Researcher: The target is a bacterial DUF47 family protein, or possibly one domain of it: MSDKPRPGKDKDLRFIKSAIEDADEVYRLFASELINEQSPGVIELISEGMLLIIEQYDELNQMLDDVALTPTRVLDHNRCLRDLLKLMIKERLSPLGRVAAASIIQVLGNQLRSLMVTKEIRGTEELCVT

The starting binder is a nanobody: EVQLVESGGGLVQPGGSLRLSCAASGSISDINVMAWYRQAPGKGRELVAGIINGKYPLYADSVKGRFTISRDNAKNTLYLQMNSLRPEDTAVYYCAFRDLEGSLRGSRRYWGQGTLVTVSS

Folding the sequences together gives this model.
């Protein structure tokens, strides 16, 4: 029988709480960019990103109640969000929109790095390739 | 708080149409998400379509081009026009509301009771 010690419950809870705050920040940045956006294509991409981050926020809050849940869907949502941000940059953003997109990419990169370091999540899946 | 009442479900043949309604009452701000989710037997609840701040619709890929979400802001009523229905659209459809006020912090999602849509010949 092989048992690995799980990471400390306090460390997992601190990560999840930090990720919840990051998701709210990402949401607020998307919402701010949407107010000034007039391109229908960019509006659609921002709206998809906001919905994904809202779902991520809810999943992270559910994980506070059951830390045994893996964050696999959170990682997949982060990949989807980064791909959407790259498309938004290609579609044309205002100078302020480019700063916001870079900030969101940095926040998502930090979440992804933290999840990969603190959890045994090594699956690779391309959920946004359709 | 917020109360949601769905209506408009029923039995329809493949290729048919239905229009779902969701009447929202209570304290409804302008900064919110309203959405339709569905749950087929033995499956998890999945997003079908959402509308952000009453302005910005979006759709799951499986329903794009067939379903249209809209909102009457004066009546606080959310609609889902479902056309070209398929047997795989059979599910209980739920209306959802989330009051954002510019942030997700401290908000929660409210659910209606659900309305059954059955697509069968």
């Amino acid at each position: 029988m092989s048992d690995k010690p799980r990471p400390g419950k306090d460390k997992d809870l601190r990560f999840i709480k930090s990720a919840i705050e990051d998701a709210d920040e990402v949401y607020r940045l998307f919402a701010s960019e949407l107010i000034n956006e007039q391109s229908p294509g960019v509006i659609e991409l921002i709206s998809e990103g906001m919905l994904l981050i809202i779902e991520q926020y809810d999943e992270l809050n559910q994980m506070l109640d059951d830390v045994a849940l893996t964050p696999t869907r959170v990682l997949d949502h982060n990949r989807c969000l980064r791909d959407l941000l790259k498309l938004m940059i290609k579609e044309r953003l205002s100078p302020l929109g480019r700063v916001a997109a870079a900030s969101i990419i940095q926040v998502l990169g930090n979440q992804l790095r933290s999840l990969m370091v603190t959890k045994e999540i090594r699956g690779t899946e391309e959920l946004c390739v359709t | 708080e917020v109360q949601l009442v769905e209506s408009g479900g029923g039995l329809v043949q493949p290729g048919g149409s239905l229009r779902l309604s969701c009447a929202a009452s209570g304290s409804i701000s302008d900064i919110n998400v309203m959405a339709w989710y569905r749950q087929a037997p033995g499956k998890g609840r999945e997003l079908v379509a959402g509308i952000i701040n009453g302005k910005y619709p979006l759709y799951a890929d499986s329903v794009k081009g067939r379903f249209t979400i809209s909102r009457d802001n004066a009546k606080n009523t959310l609609y889902l026009q479902m056309n070209s229905l398929r047997p795989e659209d059979t599910a209980v459809y739920y209306c959802a509301f989330r009051d954002l006020e510019g942030s997700l912090r401290g908000s929660r999602r409210y659910w209606g009771q659900g309305t059954l849509v059955t697509v069968s010949s």

Both chains are numbered sequentially, without an antibody numbering scheme. What is the site like?

Modeller: It is a helical surface where the target's hydrophobic Y27, L34, M50, L51, I54 and Y57 lie among the acidic D24, E48, E55 and D58. All structures and binding effects here are computed, not measured. Each step changes the nanobody and is compared with the baseline, the best design so far.

Researcher: In CDR2, G50 has no steady contact and I52 rests on the target's S47 and M50. Does G50T+I52L leave binding intact?

Modeller: Yes, and it improves predicted binding, so this becomes the baseline. L52 keeps those contacts, and both new side chains reach the target's L51. Covering that leucine probably helps, though either substitution could be responsible.

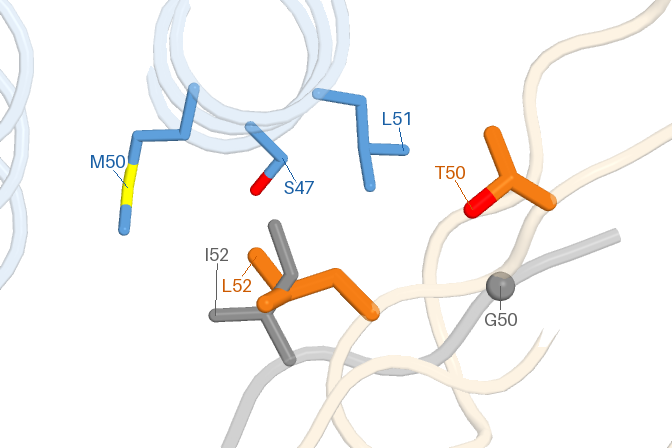
G50T+I52L beside the target's S47, M50 and L51, with old side chains gray, new ones orange and target residues blue. The close-ups each come from a single predicted structure, whose polar contacts are dashed; the text goes by what most predictions agree on, which may be fewer bonds.

Researcher: Neither I31 in CDR1 nor E101 in CDR3 touches the target steadily. Is I31F+E101D tolerated without loss of affinity?

Modeller: No, predicted affinity falls sharply. Neither new residue makes steady contact. Elsewhere, the binder's V33 and L52 leave the target's L51, but the contacts don't explain why.

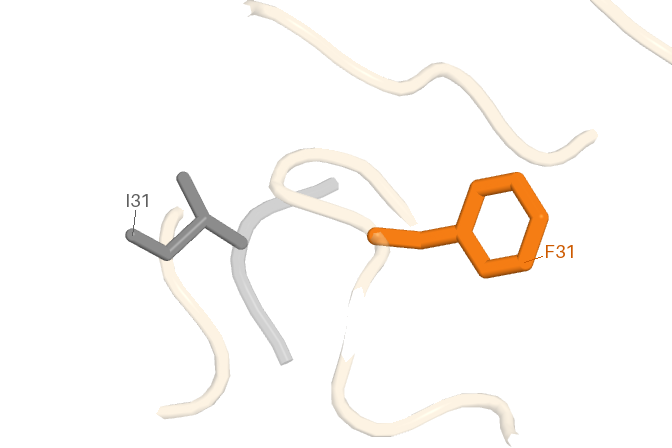
I31F, with no target residue close enough to draw.

Researcher: In CDR3, G102 grazes the target's Y27 and R28. L104 lies against Y27, I54 and Y57, its backbone hydrogen-bonded to D24. Is G102D+L104F something I'd regret ordering?

Modeller: Probably; predicted binding is much worse. No reliable pose emerges, so there are no contacts to read. The loop may need glycine's flexibility, or phenylalanine may fit poorly.

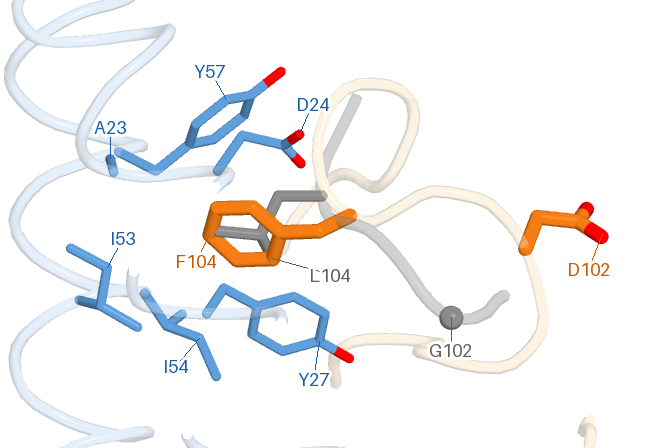
G102D+L104F with the target's D24, Y27, I54 and Y57.

Researcher: T50 touches the target's L51, and L100 in CDR3 touches its Y27. Does T50I+L100W leave binding intact?

Modeller: No, it severely impairs modelled binding. Again the nanobody cannot be placed with confidence. Both side chains grow, so crowding is plausible but unconfirmed.

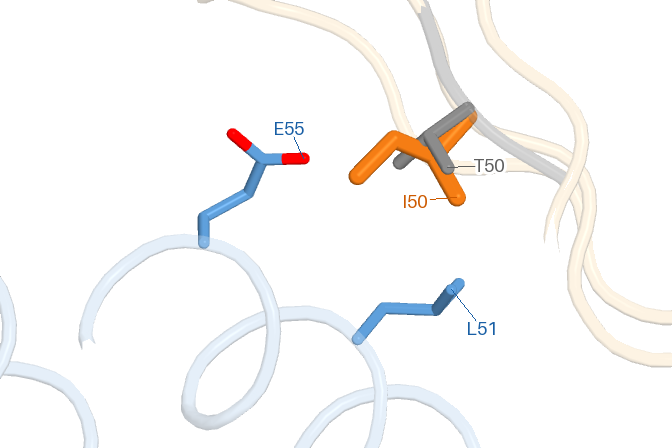
T50I laid onto the earlier pose, near the target's L51 and E55.

Researcher: In CDR2, P57 just brushes the target's L51, while L58 meets E48, L51 and L52. Is P57T+L58R tolerated?

Modeller: Yes, and predicted affinity even improves, making this the baseline. R58 keeps those contacts and adds salt bridges to the target's E48 and E55, while T57 stays marginal. Arginine likely suits this spot because its hydrocarbon stem covers leucines while its charged tip reaches the acids.

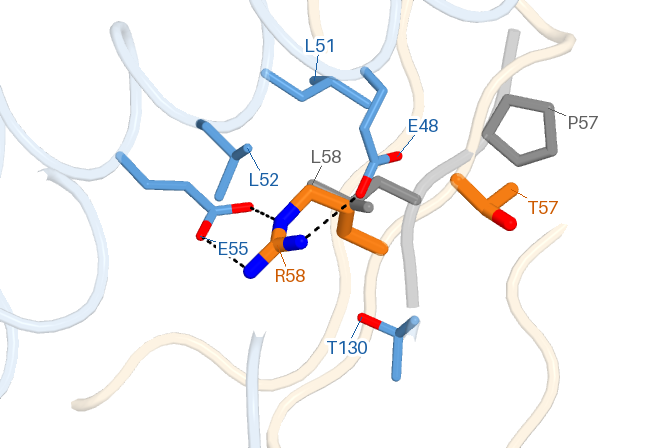
P57T+L58R with the target's E48, L51, L52 and E55.

Researcher: R58 holds those bridges, and the binder's L52 covers the target's S47, M50 and L51. Would I regret ordering L52I+R58L?

Modeller: Probably; computed binding gets far worse. I52 misses M50, and L58 loses both bridges and its contact with the target's L52. That supports the value of arginine without isolating it.

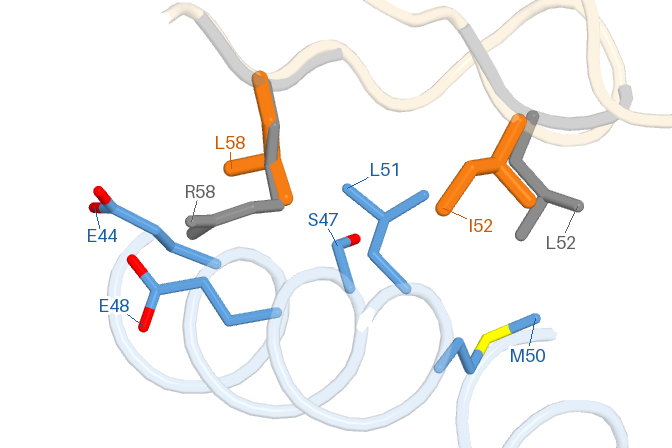
L52I+R58L with the target's S47, E48, M50 and L51, the old binder laid onto the new pose.

Researcher: Y56 in CDR2 sits on the target's E44 and S47, and L104 on Y27, I54 and Y57. Does binding survive Y56L+L104V?

Modeller: No, it is predicted to suffer badly. L56 trades E44 for E48 and L51. V104 gains contact with D24 but loses I54, perhaps because valine is too short to span the hydrophobic patch.

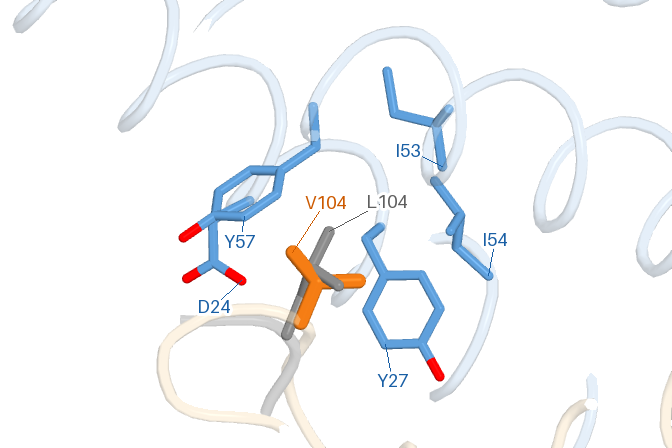
L104V with the target's D24, Y27, I54 and Y57.

Researcher: D30 and I31 in CDR1 have no steady partners. Is D30S+I31F tolerated without loss of affinity?

Modeller: Yes, predicted affinity rises, and both substitutions join the baseline. S30 makes no steady contact, but F31 settles on the target's L34 and M50, plausibly burying more hydrophobic surface. I31F did poorly alongside E101D on an earlier baseline, so its value seems to depend on context. Removing an aspartate facing an acidic target may also help.

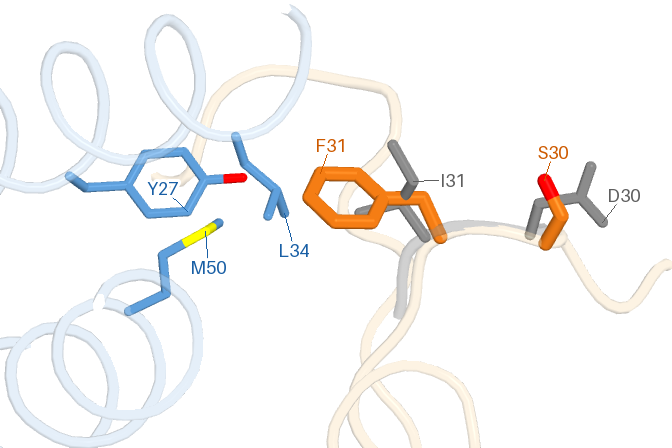
D30S+I31F with the target's Y27, L34 and M50.

Researcher: L104 still spans the target's Y27, I54 and Y57. R105 binds its D24 through a salt bridge and a backbone hydrogen bond. Is L104W+R105E an order I'd regret?

Modeller: Probably; expected binding drops steeply. W104 keeps those partners and hydrogen-bonds to Y57, but the pose shifts, E105 loses D24, and the binder's R98 loses its bridge to D58. Charge reversal beside an acid and tryptophan's bulk are both suspects.

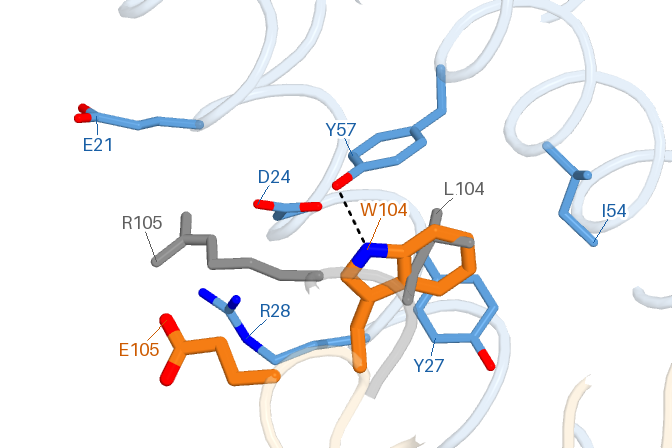
L104W+R105E with the target's D24, Y27, R28, I54 and Y57.

Researcher: The binder's L52 now contacts the target's S47 and L51, and Y56 lies across I43, E44 and S47. Does L52I+Y56D leave binding intact?

Modeller: No, the prediction is far worse. I52 keeps the same partners, while D56 hydrogen-bonds to S47 but leaves E44. One new bond probably cannot repay replacing a broad ring with a negative charge near glutamates.

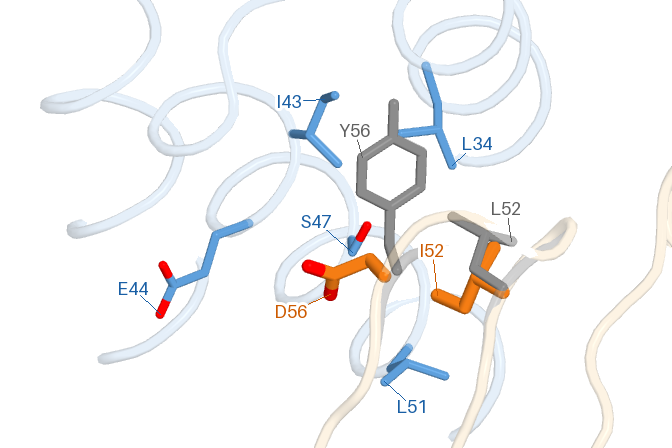
L52I+Y56D with the target's I43, E44, S47 and L51, the old binder laid onto the new pose.

Researcher: In CDR3, R98 bridges to the target's D58. L100 touches Y27 and I54, with a backbone hydrogen bond to Y27. Is R98M+L100V tolerated?

Modeller: No, predicted affinity is lower, though less drastically. V100 preserves leucine's contacts, whereas M98 rests against Y57 and has no charge to offer D58. The missing salt bridge is the likelier cost.

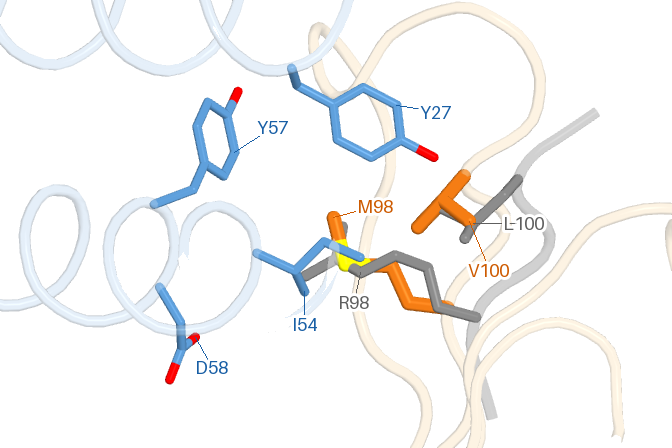
R98M+L100V with the target's Y27, I54, Y57 and D58.

Researcher: L100 and L104 share the target's Y27 and I54, and L104 also reaches Y57. Would I regret L100I+L104G?

Modeller: Probably; modelled binding is much weaker. The pose shifts, I100 moves to the target's A31 and M50, and G104 only skims D24 and R28. Without a side chain at 104, the loop seems to lose its anchor.

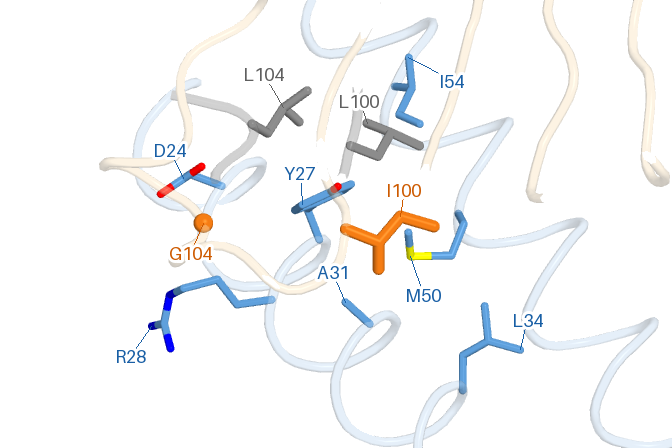
L100I+L104G with the target's D24, Y27, R28, A31, M50 and I54.

Researcher: R58 now covers the target's L51 and L52 and bridges to E55, while R98 pairs with D58. Does R58L+R98G preserve binding?

Modeller: No, predicted binding is heavily impaired. L58 keeps the leucines and G98 has no steady contact, so both bridges vanish. The binder's F31 also leaves L34 and M50. The arginines may help hold the whole interface in register.

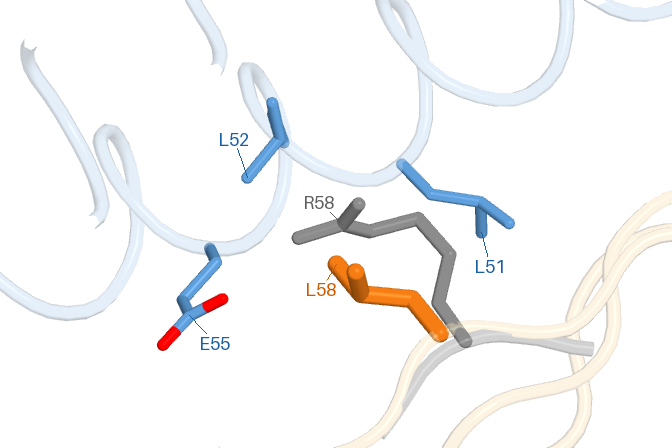
R58L with the target's L51, L52 and E55, the old binder laid onto the new pose.

Researcher: F31 rests on the target's L34 and M50, and the binder's L52 on S47 and L51. Is F31L+L52F tolerated?

Modeller: No, computed affinity falls a long way. L31 has no steady contact, although F52 picks up L34 and M50. Apparently, reaching that patch from CDR2 is no substitute for reaching it from CDR1.

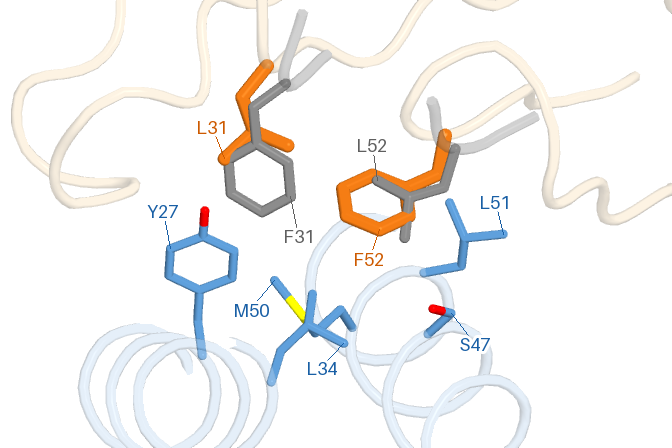
F31L+L52F with the target's L34, S47, M50 and L51.

Researcher: R58 has the target's L51, L52 and E55, and L104 has Y27, I54 and Y57. Is R58L+L104I something I'd regret?

Modeller: Probably; predicted binding is far worse. I104 keeps its partners and adds I53 and a backbone bond to D24. But L58 cannot bridge to E55, and the binder's F31 again leaves its patch. Losing arginine looks the likelier cause, though isoleucine's branching may matter too.

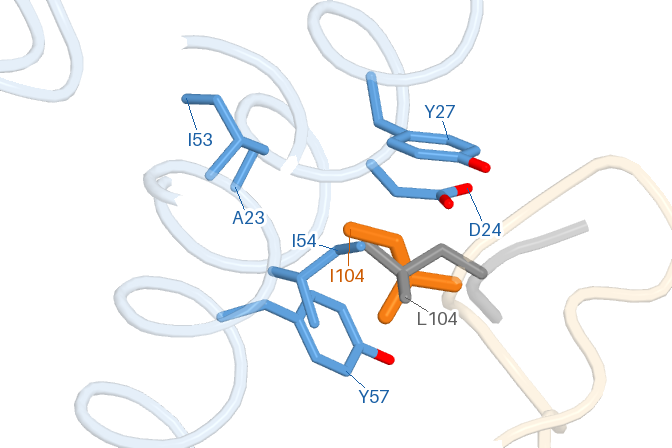
L104I with the target's Y27, I53, I54 and Y57.

Researcher: Which design is best overall?

Modeller: The baseline carrying G50T+I52L, P57T+L58R and D30S+I31F. Its predicted binding is far better than the start's, with a confidently modelled interface: EVQLVESGGGLVQPGGSLRLSCAASGSISSFNVMAWYRQAPGKGRELVATILNGKYTRYADSVKGRFTISRDNAKNTLYLQMNSLRPEDTAVYYCAFRDLEGSLRGSRRYWGQGTLVTVSS

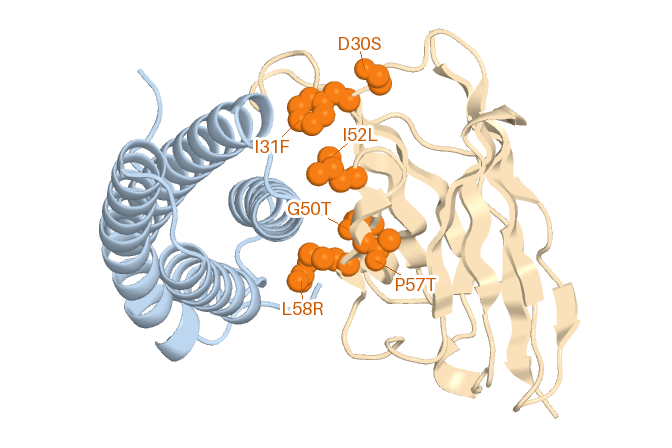
The final complex, with the target pale blue, the binder pale orange and side chains that differ from the start as orange spheres.

Researcher: So what does this target want from a binder?

Modeller: The predictions favor hydrophobic packing supported by positive charge. That means phenylalanine at 31 for the target's L34 and M50, leucine at 52 for S47 and L51, and tyrosine at 56 over I43 and E44. Leucines at 100 and 104 cover Y27 and I54, with 104 extending to Y57. The binder's arginines meet the target's acids: R58 with E55, R98 and R109 with D58, and R105 with D24.

They disfavor removing arginine at 58, 98 or 105, putting acids at 56 or 105, and replacing L104, whether with something larger, smaller or differently branched. Because substitutions came in pairs, each preference remains an inference.